# Mutating a nanobody against a TFIIB cyclin-like domain protein

The starting design was a nanobody with its CDR3 laid across a largely helical surface of the target, a transcription factor TFIIB cyclin-like domain-containing protein from Gigaspora margarita.

Target sequence: MGLMTSEERICSKISQRIEELGLLTGRTQNTIAAATIHFITNTFNISLSIEKIALVSGMAVHSIKSVSRMIYSEKMKISDLLGD

Starting nanobody: QVQLQESGGGLVQAGGSLRLSCAVSGSIAHILGMDWYRQAPGKQRELVASLSFRGNTNYADSVKGRFTITRDNAKNTVYLQMNSLKPEDTAVYYCHAFAIGLGGGVGLEHYWGQGTQVTVSS

Backbone model:
Amino acid sequence: MGLMTSEERICSKISQRIEELGLLTGRTQNTIAAATIHFITNTFNISLSIEKIALVSGMAVHSIKSVSRMIYSEKMKISDLLGD
Amino acid sequence: QVQLQESGGGLVQAGGSLRLSCAVSGSIAHILGMDWYRQAPGKQRELVASLSFRGNTNYADSVKGRFTITRDNAKNTVYLQMNSLKPEDTAVYYCHAFAIGLGGGVGLEHYWGQGTQVTVSS
Repeated sequence: MGLMTSEERICSKISQRIEELGLLTGRTQNTIAAATIHFITNTFNISLSIEKIALVSGMAVHSIKSVSRMIYSEKMKISDLLGD
Repeated sequence: QVQLQESGGGLVQAGGSLRLSCAVSGSIAHILGMDWYRQAPGKQRELVASLSFRGNTNYADSVKGRFTITRDNAKNTVYLQMNSLKPEDTAVYYCHAFAIGLGGGVGLEHYWGQGTQVTVSS
């Protein structure tokens, strides 16, 4: 697997944890993927709009926001992965 | 389509310098990290240098102080400046990017170049 940067490792762990959460709630993988990218872009202040994510993913903005709110409201170890 | 195009490889005498370049093009929204790996014949591919989009760097012990990874964000290009080259640096050098991809959907993707040969003669 090689030596990833800390950012690569954090993003991979965030993606894994969100996928696990999405499976528990029955959301589709496409919606989970779009919401994961939206979460990562907000977390790292990356300029990629939710509208662009929606367009490319084929998911409605509302659906992405719904999954994102669920992720944000969950008491998970995601904050520990970010390293405040 | 995403392409990583390496350049700058070649033959150089020991003690010399080379600068490798890797240009990224295609359906990428944001690059999270770019790395250089190398593989000598009969050996496993090893990480040489890494650079995150936030500027954090990491180097293999064997190249610390001799190699420097830098980035030109305007050109989506990463460089590997290789100084004080030794015969043991002889390898194929591969560019790698970890990015938010836009092709066929949105996702976290790994992209690899095809490699460029660096040969250091004594």

In CDR3, I100, L102, V106 and L108 covered a mostly hydrophobic patch formed by target A34, I37, I40, V56 and S57 (numbering is sequential along each chain, not by an antibody scheme). Binder A29, H30, F53 and R54 lay along target F44, I46 and L48. The site also had an acidic side, where target E7 hydrogen-bonded to binder S52 and N56, and target E8 sat against binder F98 and near binder D35.

All structures and binding effects here are model predictions, and experiments might show otherwise.

## N56R, N58D and V106I

The mutant N56R/N58D/V106I scored about level with the starting design, which remained the parent sequence. In CDR2, R56 gave up the hydrogen bond to target E7, and D58 found no stable partner. In CDR3, I106 reached target I53 but left A34 and S57. Gains and losses may have cancelled.

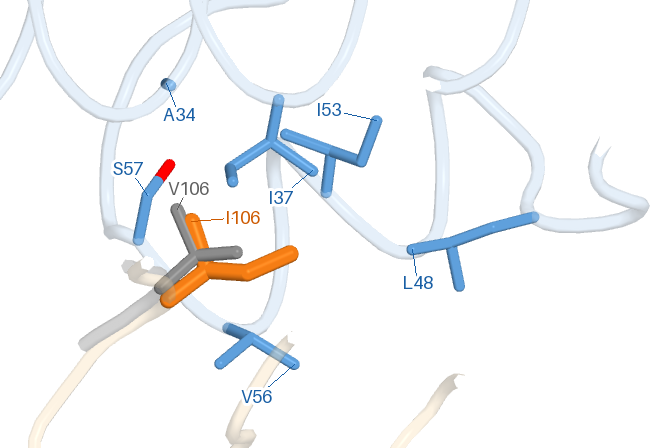
V106I is shown with the old side chain in gray, the new one in orange, and target residues including I37 and I53 in blue. Dashes in these pictures mark polar contacts in a single prediction; a bond that most other predictions lack is treated as absent in the text.

## H30F, R54Q and F98Y

With H30F, R54Q and F98Y, the modelled interaction got weaker. In the parent, H30 had rested on target I46, R54 on target E7 and F44, and F98 on target E8 and C11. The mutant could not be placed reliably, and with every CDR altered, no single mutation could be blamed.

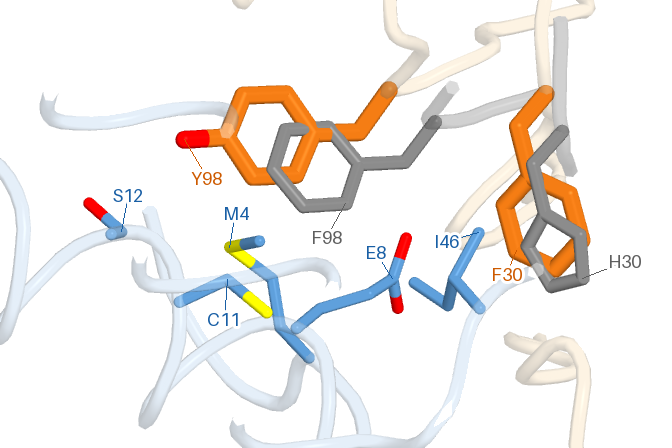
F98Y and H30F are shown with target residues including E8, C11 and I46.

## I100V

I100V was predicted to be severely damaging. The CDR3 isoleucine had packed against target I37, and with valine no dependable binding mode emerged. Valine is just one methylene smaller, which suggested that this position needed reach as well as hydrophobicity.

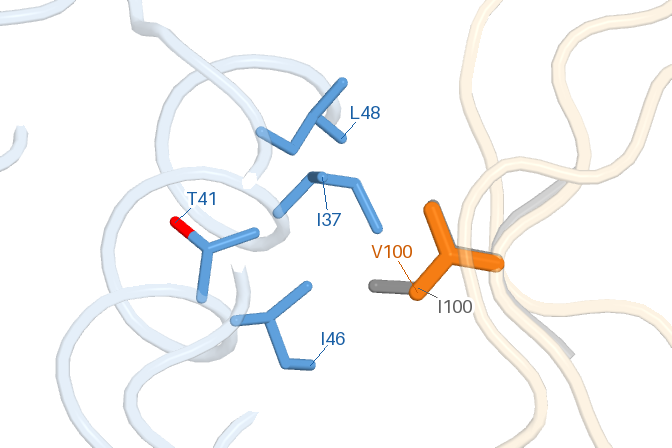
I100V is shown beside target I37, T41, I46 and L48.

## F53P

The F53P mutant scored below the parent sequence. The CDR2 phenylalanine had spanned target E7, F44 and I46, whereas the mutant's placement was uncertain. Proline removes the aromatic surface and restricts the backbone, and either could have mattered in this background.

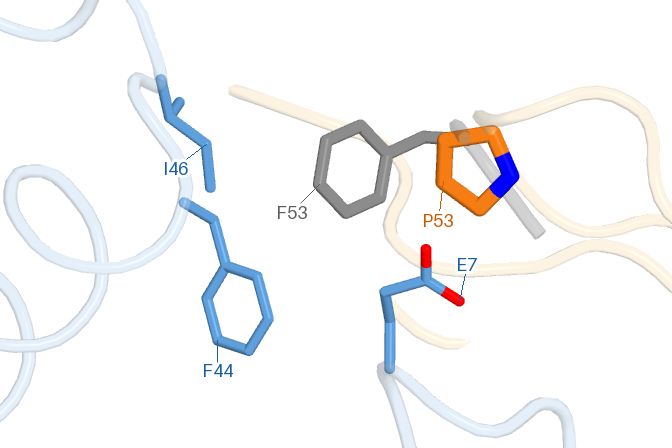
F53P is shown beside target E7, F44 and I46.

## D35S, I100D and L102R

Together, D35S, I100D and L102R were expected to reduce affinity sharply. D35S removed a negative charge near target E8, but the other mutations put charges where CDR3 had met target I37 and V56. No convincing complex resulted, plausibly because charged groups are costly to bury against aliphatic side chains.

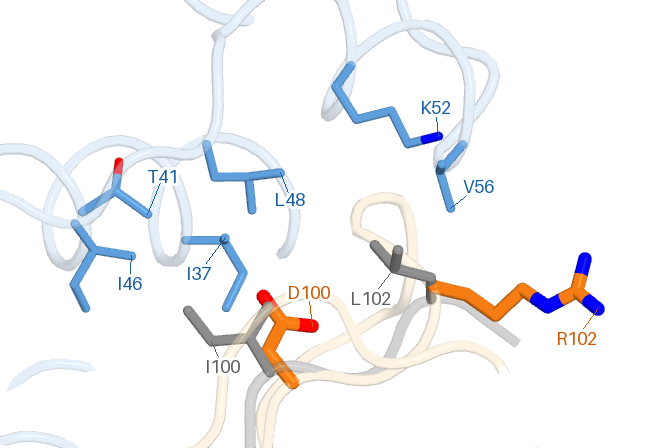
I100D and L102R are overlaid on the parent's pose, near target I37, L48, K52 and V56.

## L102R

On its own, L102R made the modelled interaction much weaker. Leucine had lain against target V56, and the arginine mutant had no well-defined orientation. Arginine probably suited that nonpolar contact poorly, and nearby target K52 may have repelled it. This mutation could have been enough to explain the preceding result.

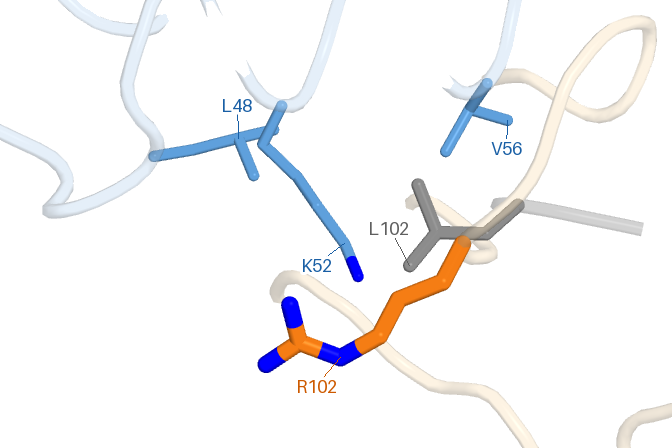
L102R is overlaid on the parent's pose, near target L48, K52 and V56.

## L102I and V106I

The pair L102I and V106I was predicted to be advantageous, and this mutant became the parent sequence. I102 kept the contact with target V56, while I106 retained target A34, I37 and S57 and added I53. Binder I100 also picked up target L48. Fuller packing of the hydrophobic patch was the likely reason, although neither mutation was tested alone.

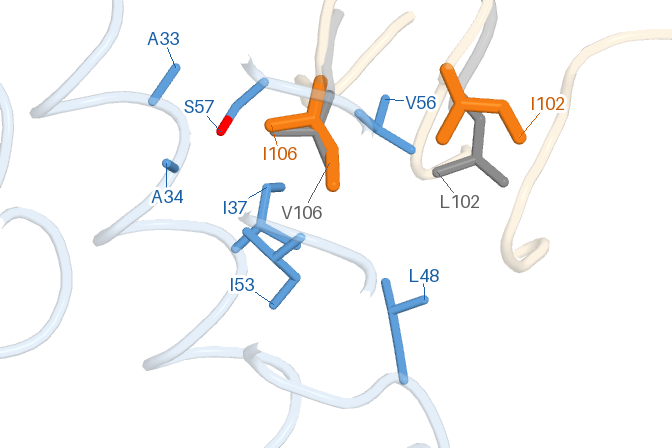
V106I and L102I are shown with target residues including A34, I37, I53, V56 and S57.

## L32V, G33Y and N58H

Combining L32V, G33Y and N58H gave a mutant that scored far below the new parent. In CDR1, L32 had only grazed target C11 and I46, and G33 target E8, while N58 in CDR2 had hydrogen-bonded to the backbone of target M4. The new contacts could not be assigned with confidence. Tyrosine in place of glycine may have crowded the interface.

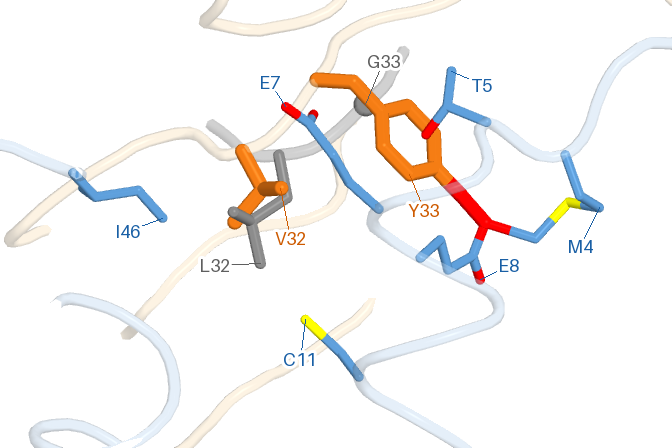
G33Y and L32V are shown with target residues including E7, E8, C11 and I46.

## G33S, N58D and H110R

The modelled interaction got stronger with G33S, N58D and H110R, and all three were carried forward. H110 in CDR3 had lacked a consistent partner, but R110 packed against target E8 and formed a salt bridge with it. D58 exchanged the hydrogen bond to target M4 for contact with M1, and S33 only brushed target T5 and E7.

The nanobody also shifted. Its framework Y37 hydrogen-bonded to the backbone of target L3, its L47 met target T5, and its F98 reached target E7, which lost the hydrogen bond from binder S52 and the packing from binder R54. The salt bridge was an attractive explanation, but could not be separated from these other changes.

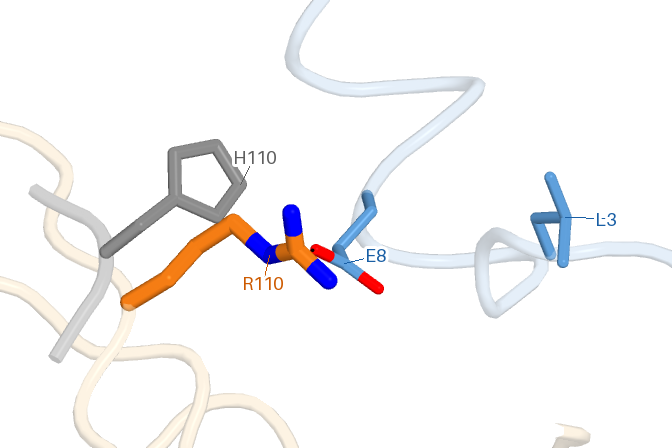
H110R is shown beside target L3 and E8.

## F53L and R54F

F53L with R54F was expected to reduce affinity greatly. L53 still touched target F44 and I46. F54 packed against target F44 but could not make arginine's hydrogen bond to that residue's backbone, and binder I106 lost target S57. Removing a hydrogen-bond donor and a positive charge near the acidic side may have outweighed the new aromatic contact.

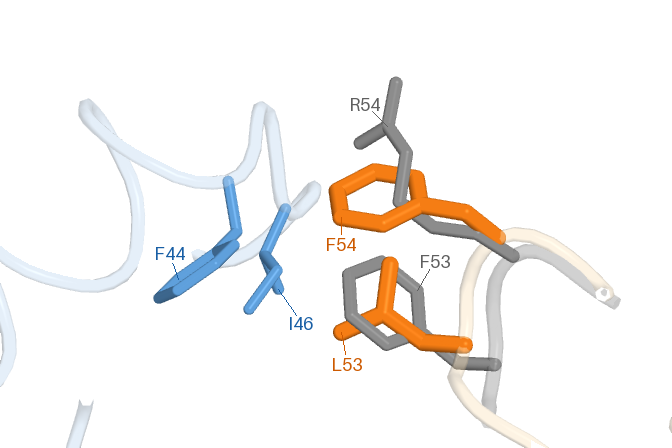
F53L and R54F are shown beside target F44 and I46.

## H30G, D35N and F53P

The mutations H30G, D35N and F53P were predicted to be tolerated, with no clear gain, so the parent sequence stood. G30 nearly lost target I46, and P53 kept I46 but left target F44. N35 stayed on target T5 without placing a like charge near E8. Meanwhile, binder L32 settled against target I40, F44 and I46. That repacking or the charge relief might explain why proline was accommodated here, unlike in the starting design.

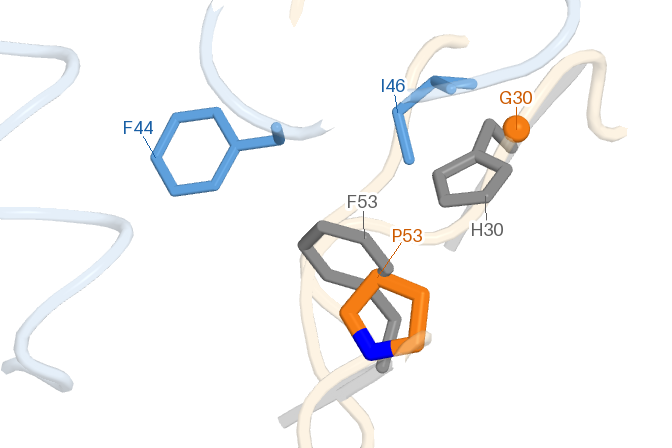
F53P and H30G are shown beside target F44 and I46.

## I102L and I106V

Restoring the original residues with I102L and I106V weakened the modelled interaction. L102 still met target V56, but V106 lost target I53 and S57 while regaining A34, and binder I100 let go of target L48. The contacts gained with the isoleucine pair thus disappeared on reversal, supporting the packing explanation.

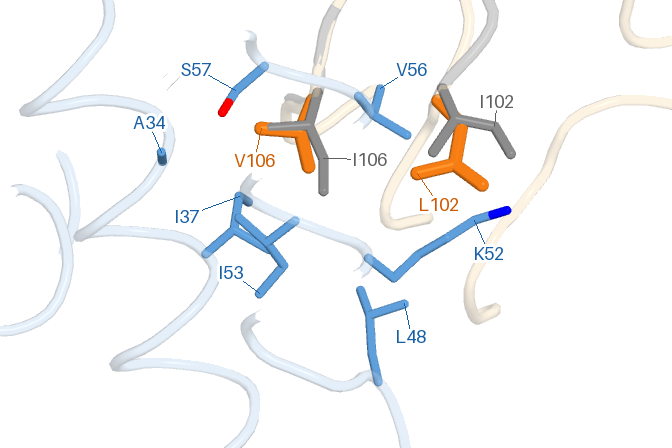
I106V and I102L are shown with target residues including A34, I37, I53, V56 and S57.

## G107L

G107L scored below the parent sequence. Like glycine, leucine at this CDR3 position only skimmed target I37, while binder L47 lost target T5 and binder I106 lost target S57. The added bulk bought no real packing, and the loop may have depended on glycine's backbone freedom.

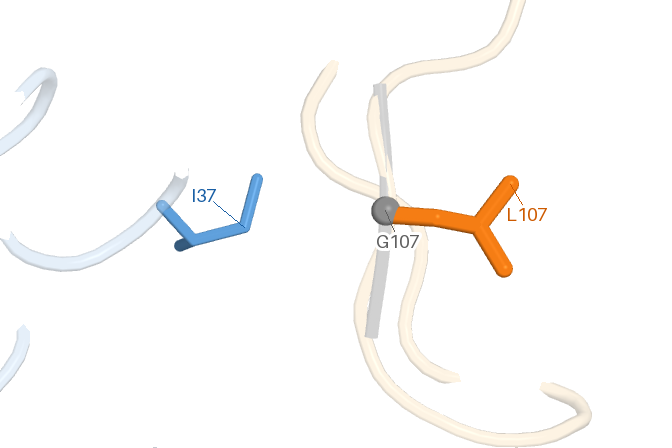
G107L is shown beside target I37.

## L32K

A large reduction in affinity was expected from L32K. Leucine had made only glancing contact with target E7, C11 and I46, and the mutant yielded no trustworthy arrangement. Such light contacts did not explain the size of the effect, though lysine may have been hard to accommodate in partly nonpolar surroundings.

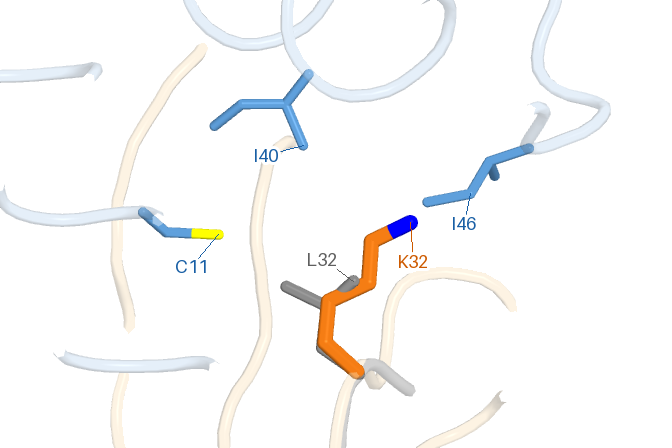
L32K is overlaid on the parent's pose, near target C11, I40 and I46.

## D35N and I106F

D35N together with I106F was predicted to be damaging. N35 again kept target T5 and removed the like charge near E8. F106 retained target I37, I53 and S57 and added V56, but binder A29 came away from target L48. Since D35N had appeared in a tolerated mutant, an oversized ring at 106 was the likelier cause, though it was not isolated.

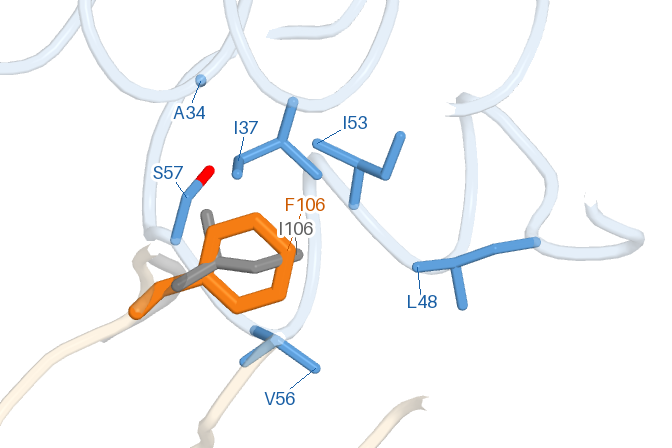
I106F is shown with target residues including I37, L48, I53, V56 and S57.

## S52I

S52I was expected to enhance affinity, and it was kept. Isoleucine packed against target E7 as serine had, so the informative changes lay elsewhere. Binder R54 now lay against E7 and formed a salt bridge with it, and binder D35 was no longer close to target E8, although binder F53 lost target I46. The larger side chain may have repositioned CDR2 for better charge pairing.

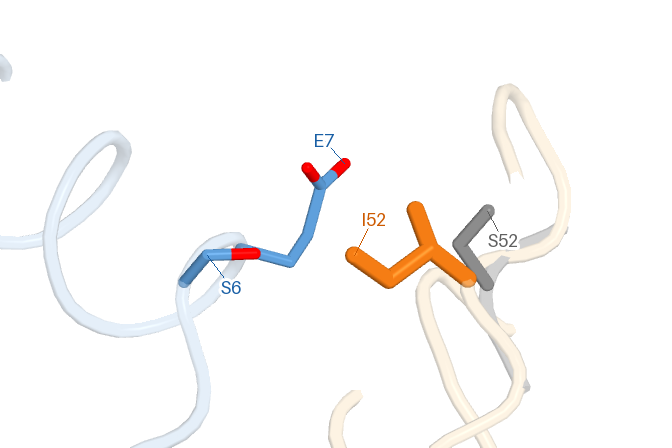
S52I is shown beside target S6 and E7.

## The design with G33S, S52I, N58D, L102I, V106I and H110R

The S52I mutant was the best design overall. With its six accumulated mutations it scored far above the starting nanobody, and its interface was predicted with confidence.

Final nanobody: QVQLQESGGGLVQAGGSLRLSCAVSGSIAHILSMDWYRQAPGKQRELVASLIFRGNTDYADSVKGRFTITRDNAKNTVYLQMNSLKPEDTAVYYCHAFAIGIGGGIGLERYWGQGTQVTVSS

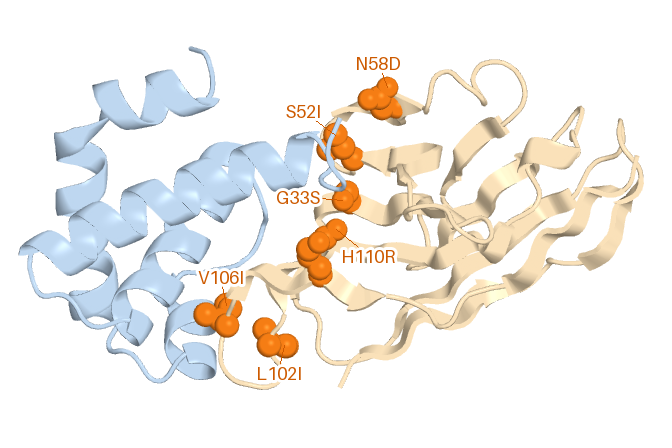
The final complex is shown with the target in pale blue, the binder in pale orange, and side chains that differ from the start as orange spheres.

## What this target wants from a binder

On the hydrophobic patch, the predictions favored closely fitted aliphatic side chains in CDR3: I100 against target I37 and L48, I102 against target V56, I106 against target I37, I53 and S57, and L108 against target I37 and I40. Binder A29 and H30 extended that surface over target L48 and I46.

On the acidic side, they favored designs pairing binder R54 with target E7 and binder R110 with target E8, with binder I52 and F98 packing alongside. Framework Y37 and L47 supplied a hydrogen bond and packing to the target's N-terminal loop.

The predictions argued against shortening binder I100, placing a positive charge at binder 32 or 102, or replacing binder G107 with leucine. Less certainly, because these mutations came with others, they also disfavored aromatic rings at binder 33 and 106 and the loss of arginine at binder 54.